# A nanobody against a Rummeliibacillus ubiquitin-like protein

The target is a ubiquitin-like domain-containing protein from Rummeliibacillus.

Target sequence: MNHKRVTIDFMQSGGGNYDIAISQKMTVKQLLQSLAASLHTSIDLNSVIKLPLKQKTMMPEDRFMDYSISNGELLVVYSEQDKKGES

Starting nanobody, numbered sequentially: EVQLVESGGGLVQPGGSLRLSCTASGMDARKHDMGWYRQAPGNQRELAATITSGGRTNYADSVKGRFTISRDKNTVYLQMNSLKPEDTAVYYCHLLLPAGGGVEIFYWGQGTQVTVSS

In silico complex, binder last:
């Protein structure tokens, strides 16, 4: 499986942006687990990822391979509280 | 928190030399691959040189024989010799952090300007 170079954006929770390479076999939850451990920070593992360029939303159990992720894709993380408060 | 701080950029005449330094803090950088990318105005950021935790080096074709990457503790160096106007760019230090599960995080420094002009 090819790895994809993407930008993950935690701005909705007050965090920053990171350039990362991901395996397309990973789920959203697995990606967030890996990042939480490596960044030594708390991340809501039930977050969803919005793909603004594709106008799609990935749920925690969705795999990136099922969404045709491109190099340069933007992944915007929305926590569970952000989902409930979203307008 | 991981920080990468570059220094050593400046203005130099063609044929000159500069030595860039990048010091990592917030982790033991000796365990991680480090390197230098560069970005000229209007261009995409491109690889210049990398060095693995074990000391293996890799260079872009455009700089082979002129640039030498080395490392000591948490610092990586780029010796740039025989500089050409085409080497003018902002040079970014990077560190590659494996995050498990096949995820890799790319950390970047703030960049240091290198200008080669007569």
């Amino acid at each position: 499986m090819n790895h994809k170079r993407v930008t993950i954006d935690f701005m909705q929770s007050g965090g920053g942006n990171y350039d990362i390479a991901i395996s397309q076999k990973m789920t959203v939850k697995q990606l967030l687990q890996s990042l939480a451990a490596s960044l030594h920070t708390s991340i809501d593992l039930n977050s969803v990822i919005k793909l603004p360029l594709k106008q799609k939303t990935m749920m925690p159990e969705d795999r990136f391979m099922d969404y045709s992720i491109s190099n340069g894709e933007l992944l915007v993380v929305y926590s569970e509280q952000d989902k409930k408060g979203e307008s | 928190e991981v920080q990468l701080v570059e220094s050593g950029g400046g203005l130099v005449q063609p044929g000159g030399s500069l030595r860039l330094s990048c010091t990592a803090s917030g982790m033991d950088a000796r365990k991680h691959d480090m390197g230098w990318y560069r970005q000229a105005p209007g261009n995409q950021r491109e690889l210049a040189a990398t060095i693995t935790s074990g000391g293996r080096t890799n260079y872009a074709d455009s700089v082979k024989g002129r640039f030498t990457i080395s490392r000591d503790k948490n610092t990586v160096y780029l010796q740039m010799n025989s500089l050409k106007p085409e080497d003018t760019a902002v040079y970014y230090c990077h560190l590659l952090l494996p995050a498990g599960g096949g995820v890799e995080i790319f950390y970047w420094g703030q960049g240091t300007q290198v200008t080669v002009s007569s």

All structures and binding effects described here are computed, not measured.

## The CDR3 strand

The binder's I105 packs against target I20, L35 and L39, its F106 covers target R5, D19, I20 and A21, and its Y107 grazes target Y18 and L39. What do I105D, F106V and Y107R do together?

They are predicted to impair binding severely, leaving no reliable pose. Burying aspartate among hydrophobic residues is a plausible cause, though no mutation is isolated.

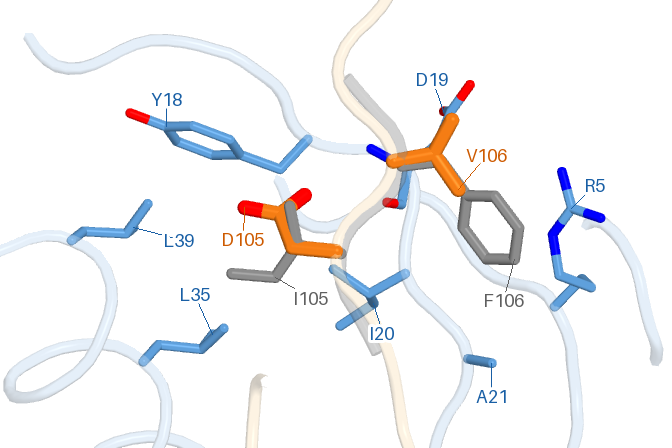
F106V and I105D overlaid on the earlier pose, with old side chains gray, new ones orange, and target residues, including R5, I20 and L35, blue. Throughout, dashed lines are the polar contacts of just the one model drawn; some don't hold up in repeat predictions, and the text doesn't count them.

The binder's A99 rests on target S34 and makes a backbone hydrogen bond to target S38. What if A99G accompanies F106Y and Y107P?

Predicted affinity decreases sharply, and the binder cannot be placed confidently. Proline may distort the strand beside position 106, whose backbone pairs with target D19.

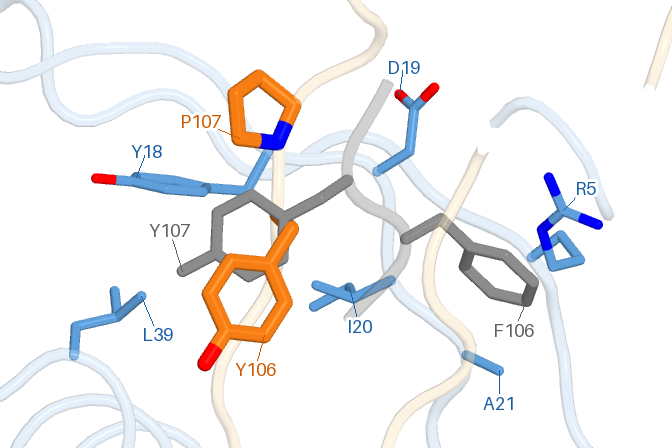
F106Y and Y107P overlaid on the earlier pose, near target R5, Y18 and D19.

The binder's G101 brushes target M26 and S34, while its E104 pairs backbones with target A21. How do G101L, E104I and F106Y fare?

Predicted binding is essentially unchanged, so the starting design remains the incumbent. L101 packs against target M26 and Q30, while A99 loses its hydrogen bond. I104 and Y106 keep their predecessors' contacts, consistent with backbone pairing that accepts different side chains.

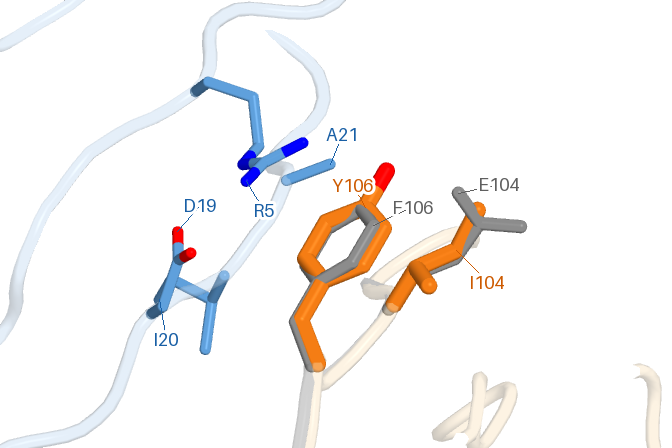
F106Y and E104I beside target R5, D19, I20 and A21.

## The loop beside the target helix

The binder's G100 makes a backbone hydrogen bond to target S34, whereas G101 and Y107 touch the target only lightly. What follows from G100E, G101D and Y107R?

The combination is computed to be highly unfavorable, with no dependable pose. Adjacent acids may repel each other or restrict a turn that glycine permits, and R107 could also contribute.

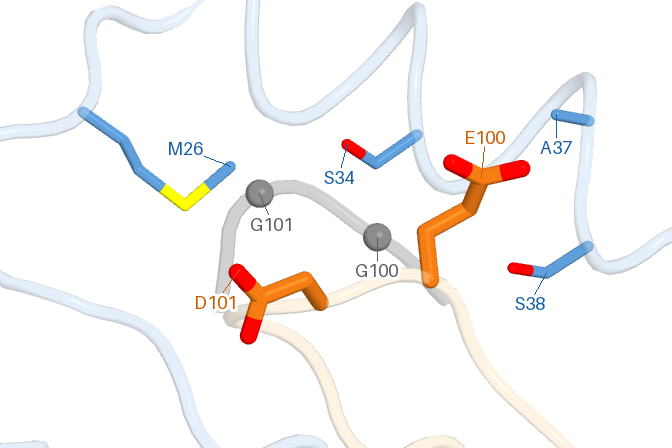
G100E and G101D near target M26, S34 and S38.

The binder's L97 only just reaches target S38. What does L97G do?

Predicted binding is greatly reduced, and no convincing pose remains. So faint a contact does not explain this; glycine may leave the loop too flexible.

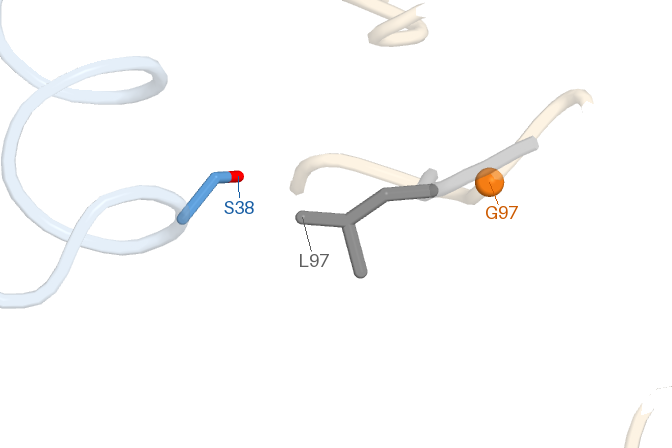
L97G beside target S38.

What happens when G100P alone replaces the glycine bonded to target S34?

Predicted affinity increases, and this design becomes the incumbent. P100 keeps the bond and adds packing on target S34, and Y107 settles against target Y18, although A99 loses its hydrogen bond and V103 its packing on target S34. Proline probably stiffens the loop in a suitable shape.

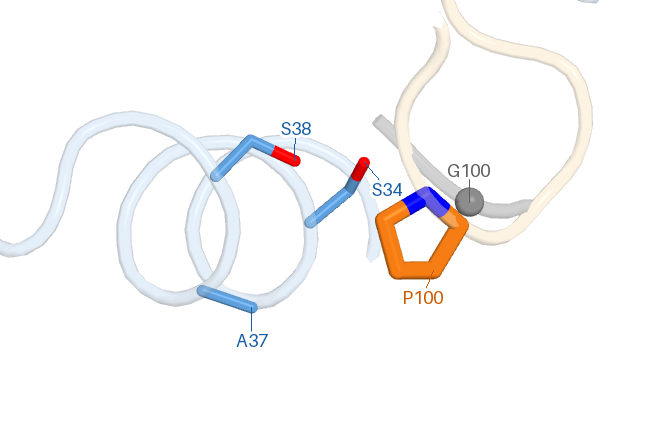
G100P near target S34, A37 and S38.

The binder's A99 now skims target S34 and S38, beside P100, and F106 still lies across the target's strands. How do A99T, P100H and F106W compare?

They are predicted to be very damaging, yielding no trustworthy pose. Lost proline rigidity or crowding by the larger side chains could be responsible.

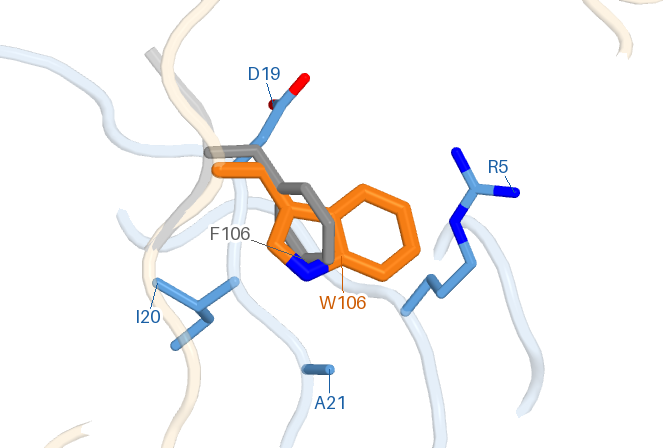
F106W beside target R5, D19, I20 and A21.

## The central side chains

The binder's V103 sits against target M26 and L31. What is the effect of V103A?

Predicted affinity decreases steeply, with no reliable placement. Alanine is probably too short to fill this hydrophobic pocket.

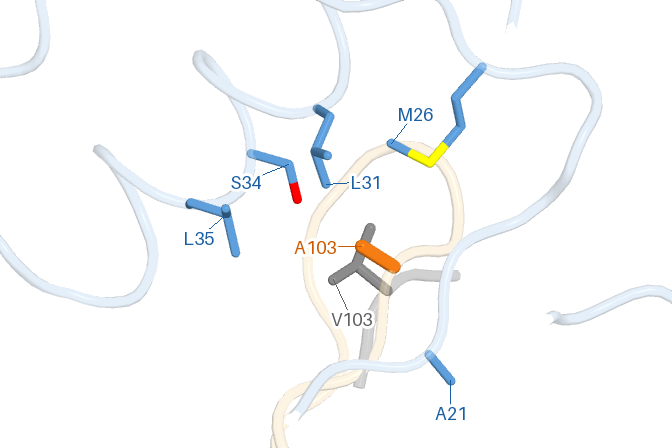
V103A near target M26, L31 and L35.

The binder's F106 contacts target R5, D19, I20 and A21. How does F106H fare?

It is predicted to improve binding and is carried forward. H106 keeps the backbone pairing and most of the packing, while E104 takes over packing on target A21. A smaller, polar ring may better suit the charged target residues R5 and D19.

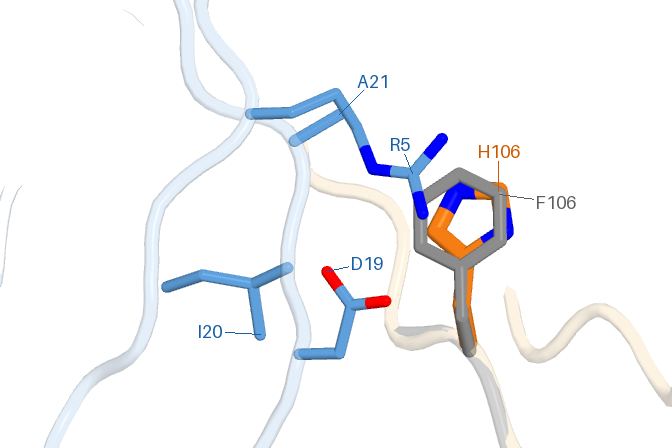
F106H beside target R5, D19, I20 and A21.

In this incumbent, V103 touches target M26, L31 and S34. What does V103R do?

The mutation is computed to be strongly unfavorable, and the pose becomes uncertain. A long, charged side chain presumably fits poorly in this largely nonpolar pocket.

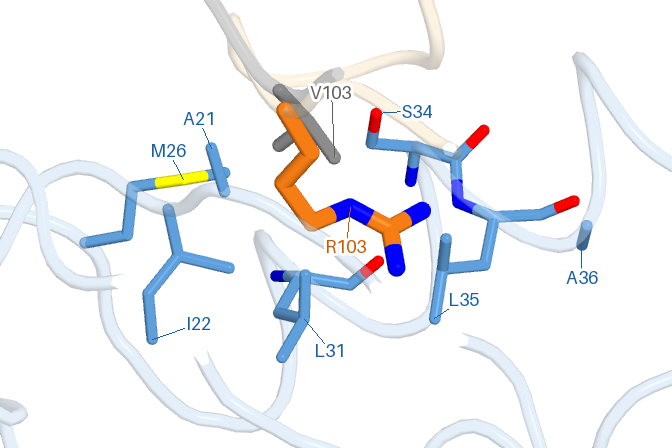
V103R overlaid on the earlier pose, near target M26, L31 and S34.

What about V103M, at the same site?

Predicted binding is again greatly reduced. Methionine keeps valine's contacts and also reaches target I20, I22 and L35, but the binder's I105 loses its packing on target L39. The added bulk may displace its neighbor, so touching more residues need not mean fitting better.

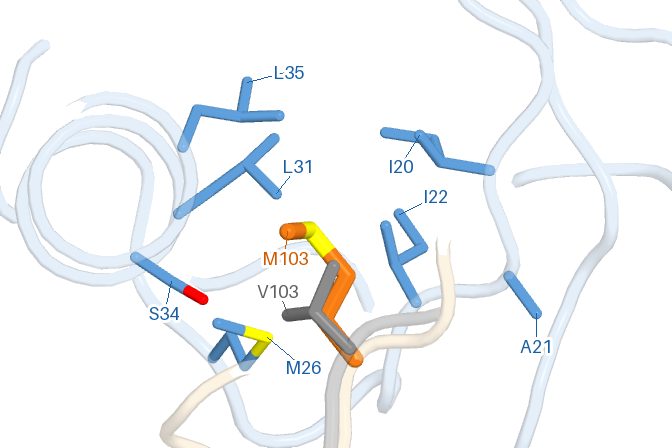
V103M among target I20, I22, M26, L31 and L35.

## The rim and beyond

The binder's P98 makes glancing contact with target S38. What comes of P98L?

It is predicted to be advantageous and joins the incumbent. L98 has no persistent target contact, and H106 stops packing on target I20, so the contacts do not explain the gain.

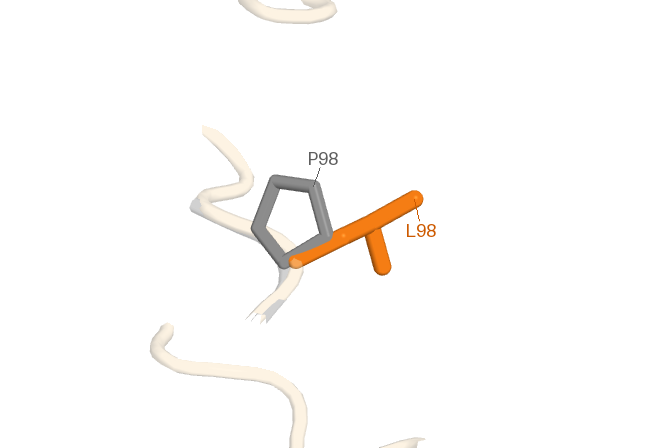
P98L, with no target residue close enough to draw.

The binder's R56, in CDR2, makes no lasting contact with the target. Does R56S matter?

It is predicted to be tolerated, with binding about the same, and is not kept. Serine likewise makes no steady contact, which probably explains the indifference.

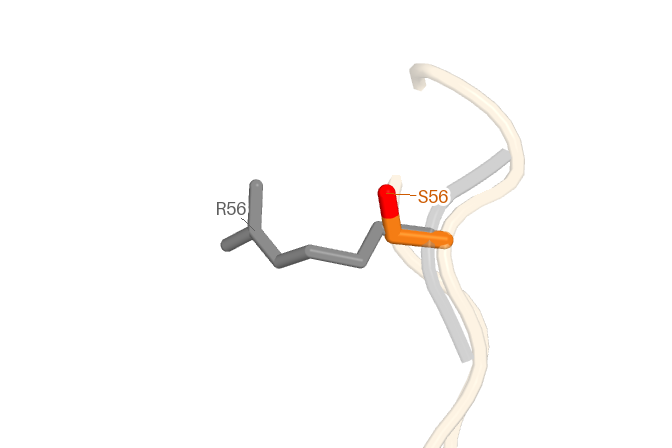
R56S, with no target residue close enough to draw.

The binder's L97 grazes target S38, and its Y107 leans on target Y18. What if R56S comes with L97Q and Y107H?

Predicted binding is improved, and all three mutations are carried forward. Q97 hydrogen-bonds to the backbone of target S38, H107 merely brushes target L39, and H106 gains a hydrogen bond to target R5. Since R56S alone changes little, the CDR3 pair probably supplies the gain, though their shares cannot be separated.

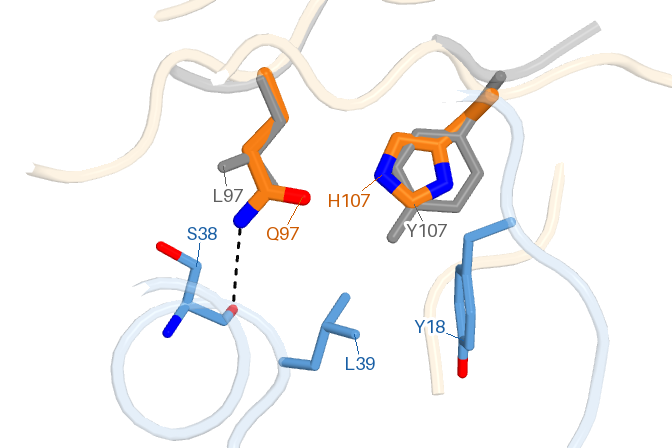
L97Q and Y107H near target Y18, S38 and L39.

## The helix face and strand edge

The binder's A99 skims target S34 and S38, its G101 skims target M26, and its I105 nestles among target I20, L35 and L39. What do A99Y, G101L and I105Y do?

They are predicted to impair binding heavily, leaving no credible pose. G101L appeared earlier in a tolerated combination, so crowding by either tyrosine is the likelier cause.

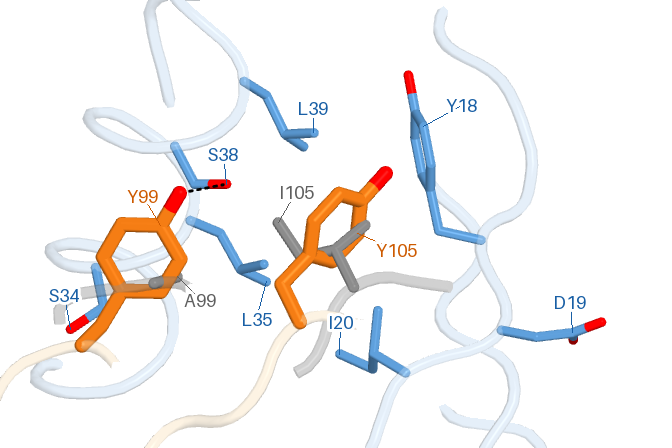
I105Y and A99Y near target I20, S34, L35, S38 and L39.

How does A99K alone fare, where alanine lightly touches the target helix?

Predicted affinity decreases sharply, and no pose is dependable. Alanine's slight contacts offer little explanation, but the site may lack room for a long, charged side chain.

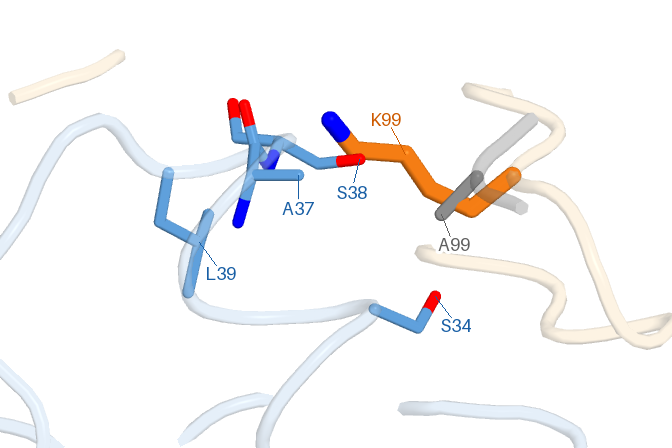
A99K overlaid on the earlier pose, near target S34, A37 and S38.

The binder's G102 makes a backbone hydrogen bond to target H3, its E104 pairs with and rests on target A21, and its I105 fills the hydrophobic patch. What follows from G102A, E104D and I105L?

The set is predicted to be severely damaging, with no reliable pose. Even conservative mutations alter shape: alanine restricts the backbone, aspartate is less suited to strands, and leucine branches differently. Any of these could be responsible.

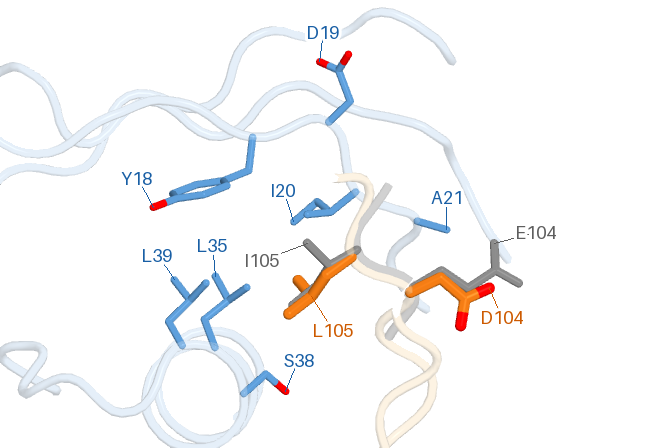
I105L and E104D near target I20, A21, L35 and L39.

The binder's H106 packs against target R5 and D19, hydrogen-bonding to the first and pairing backbones with the second. What does H106D do?

Predicted binding is reduced, and the incumbent stays. D106 keeps its contacts with target D19, and both D106 and E104 form salt bridges with target R5. These may not repay the lost ring packing, the cost of desolvation and the repulsion from target D19.

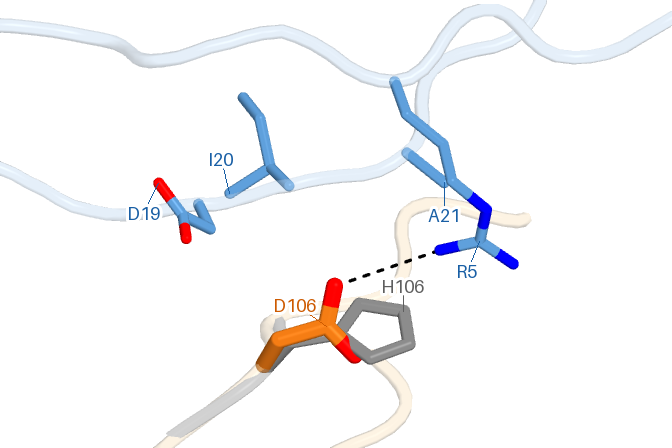
H106D beside target R5, D19, I20 and A21.

## The whole interface

The best design carries R56S, L97Q, P98L, G100P, F106H and Y107H. Its predicted binding is greatly improved over the start, and its interface is confidently modelled.

Final sequence: EVQLVESGGGLVQPGGSLRLSCTASGMDARKHDMGWYRQAPGNQRELAATITSGGSTNYADSVKGRFTISRDKNTVYLQMNSLKPEDTAVYYCHLLQLAPGGVEIHHWGQGTQVTVSS

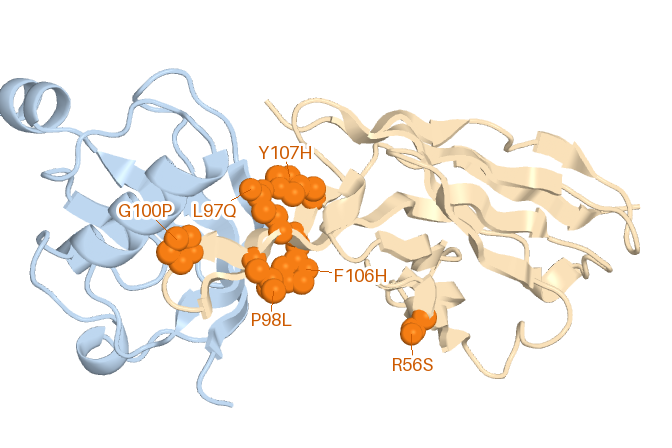
The final complex, with the target pale blue, the binder pale orange and side chains that differ from the start as orange spheres.

The predictions favor a CDR3 that pairs with the target's strand, joining binder positions 104 and 106 to target A21 and D19. Two branched hydrophobic side chains sit alongside: V103 against target M26 and L31, and I105 against target I20, L35 and L39. Valine outperforms alanine, methionine and arginine at 103, while the case for I105 rests on combined mutations.

Around this core, they favor histidine at 106 facing target R5, proline at 100 on target S34, leucine at 98 for reasons the contacts leave open, and Q97, bonded to target S38, together with H107. The binder's G102 and framework W108 retain hydrogen bonds to target H3 and D19, respectively.

They disfavor glycine at 97, lysine at 99, aspartate at 106, and charge or altered bulk in the hydrophobic core. Extra contacts or salt bridges alone do not ensure higher predicted affinity.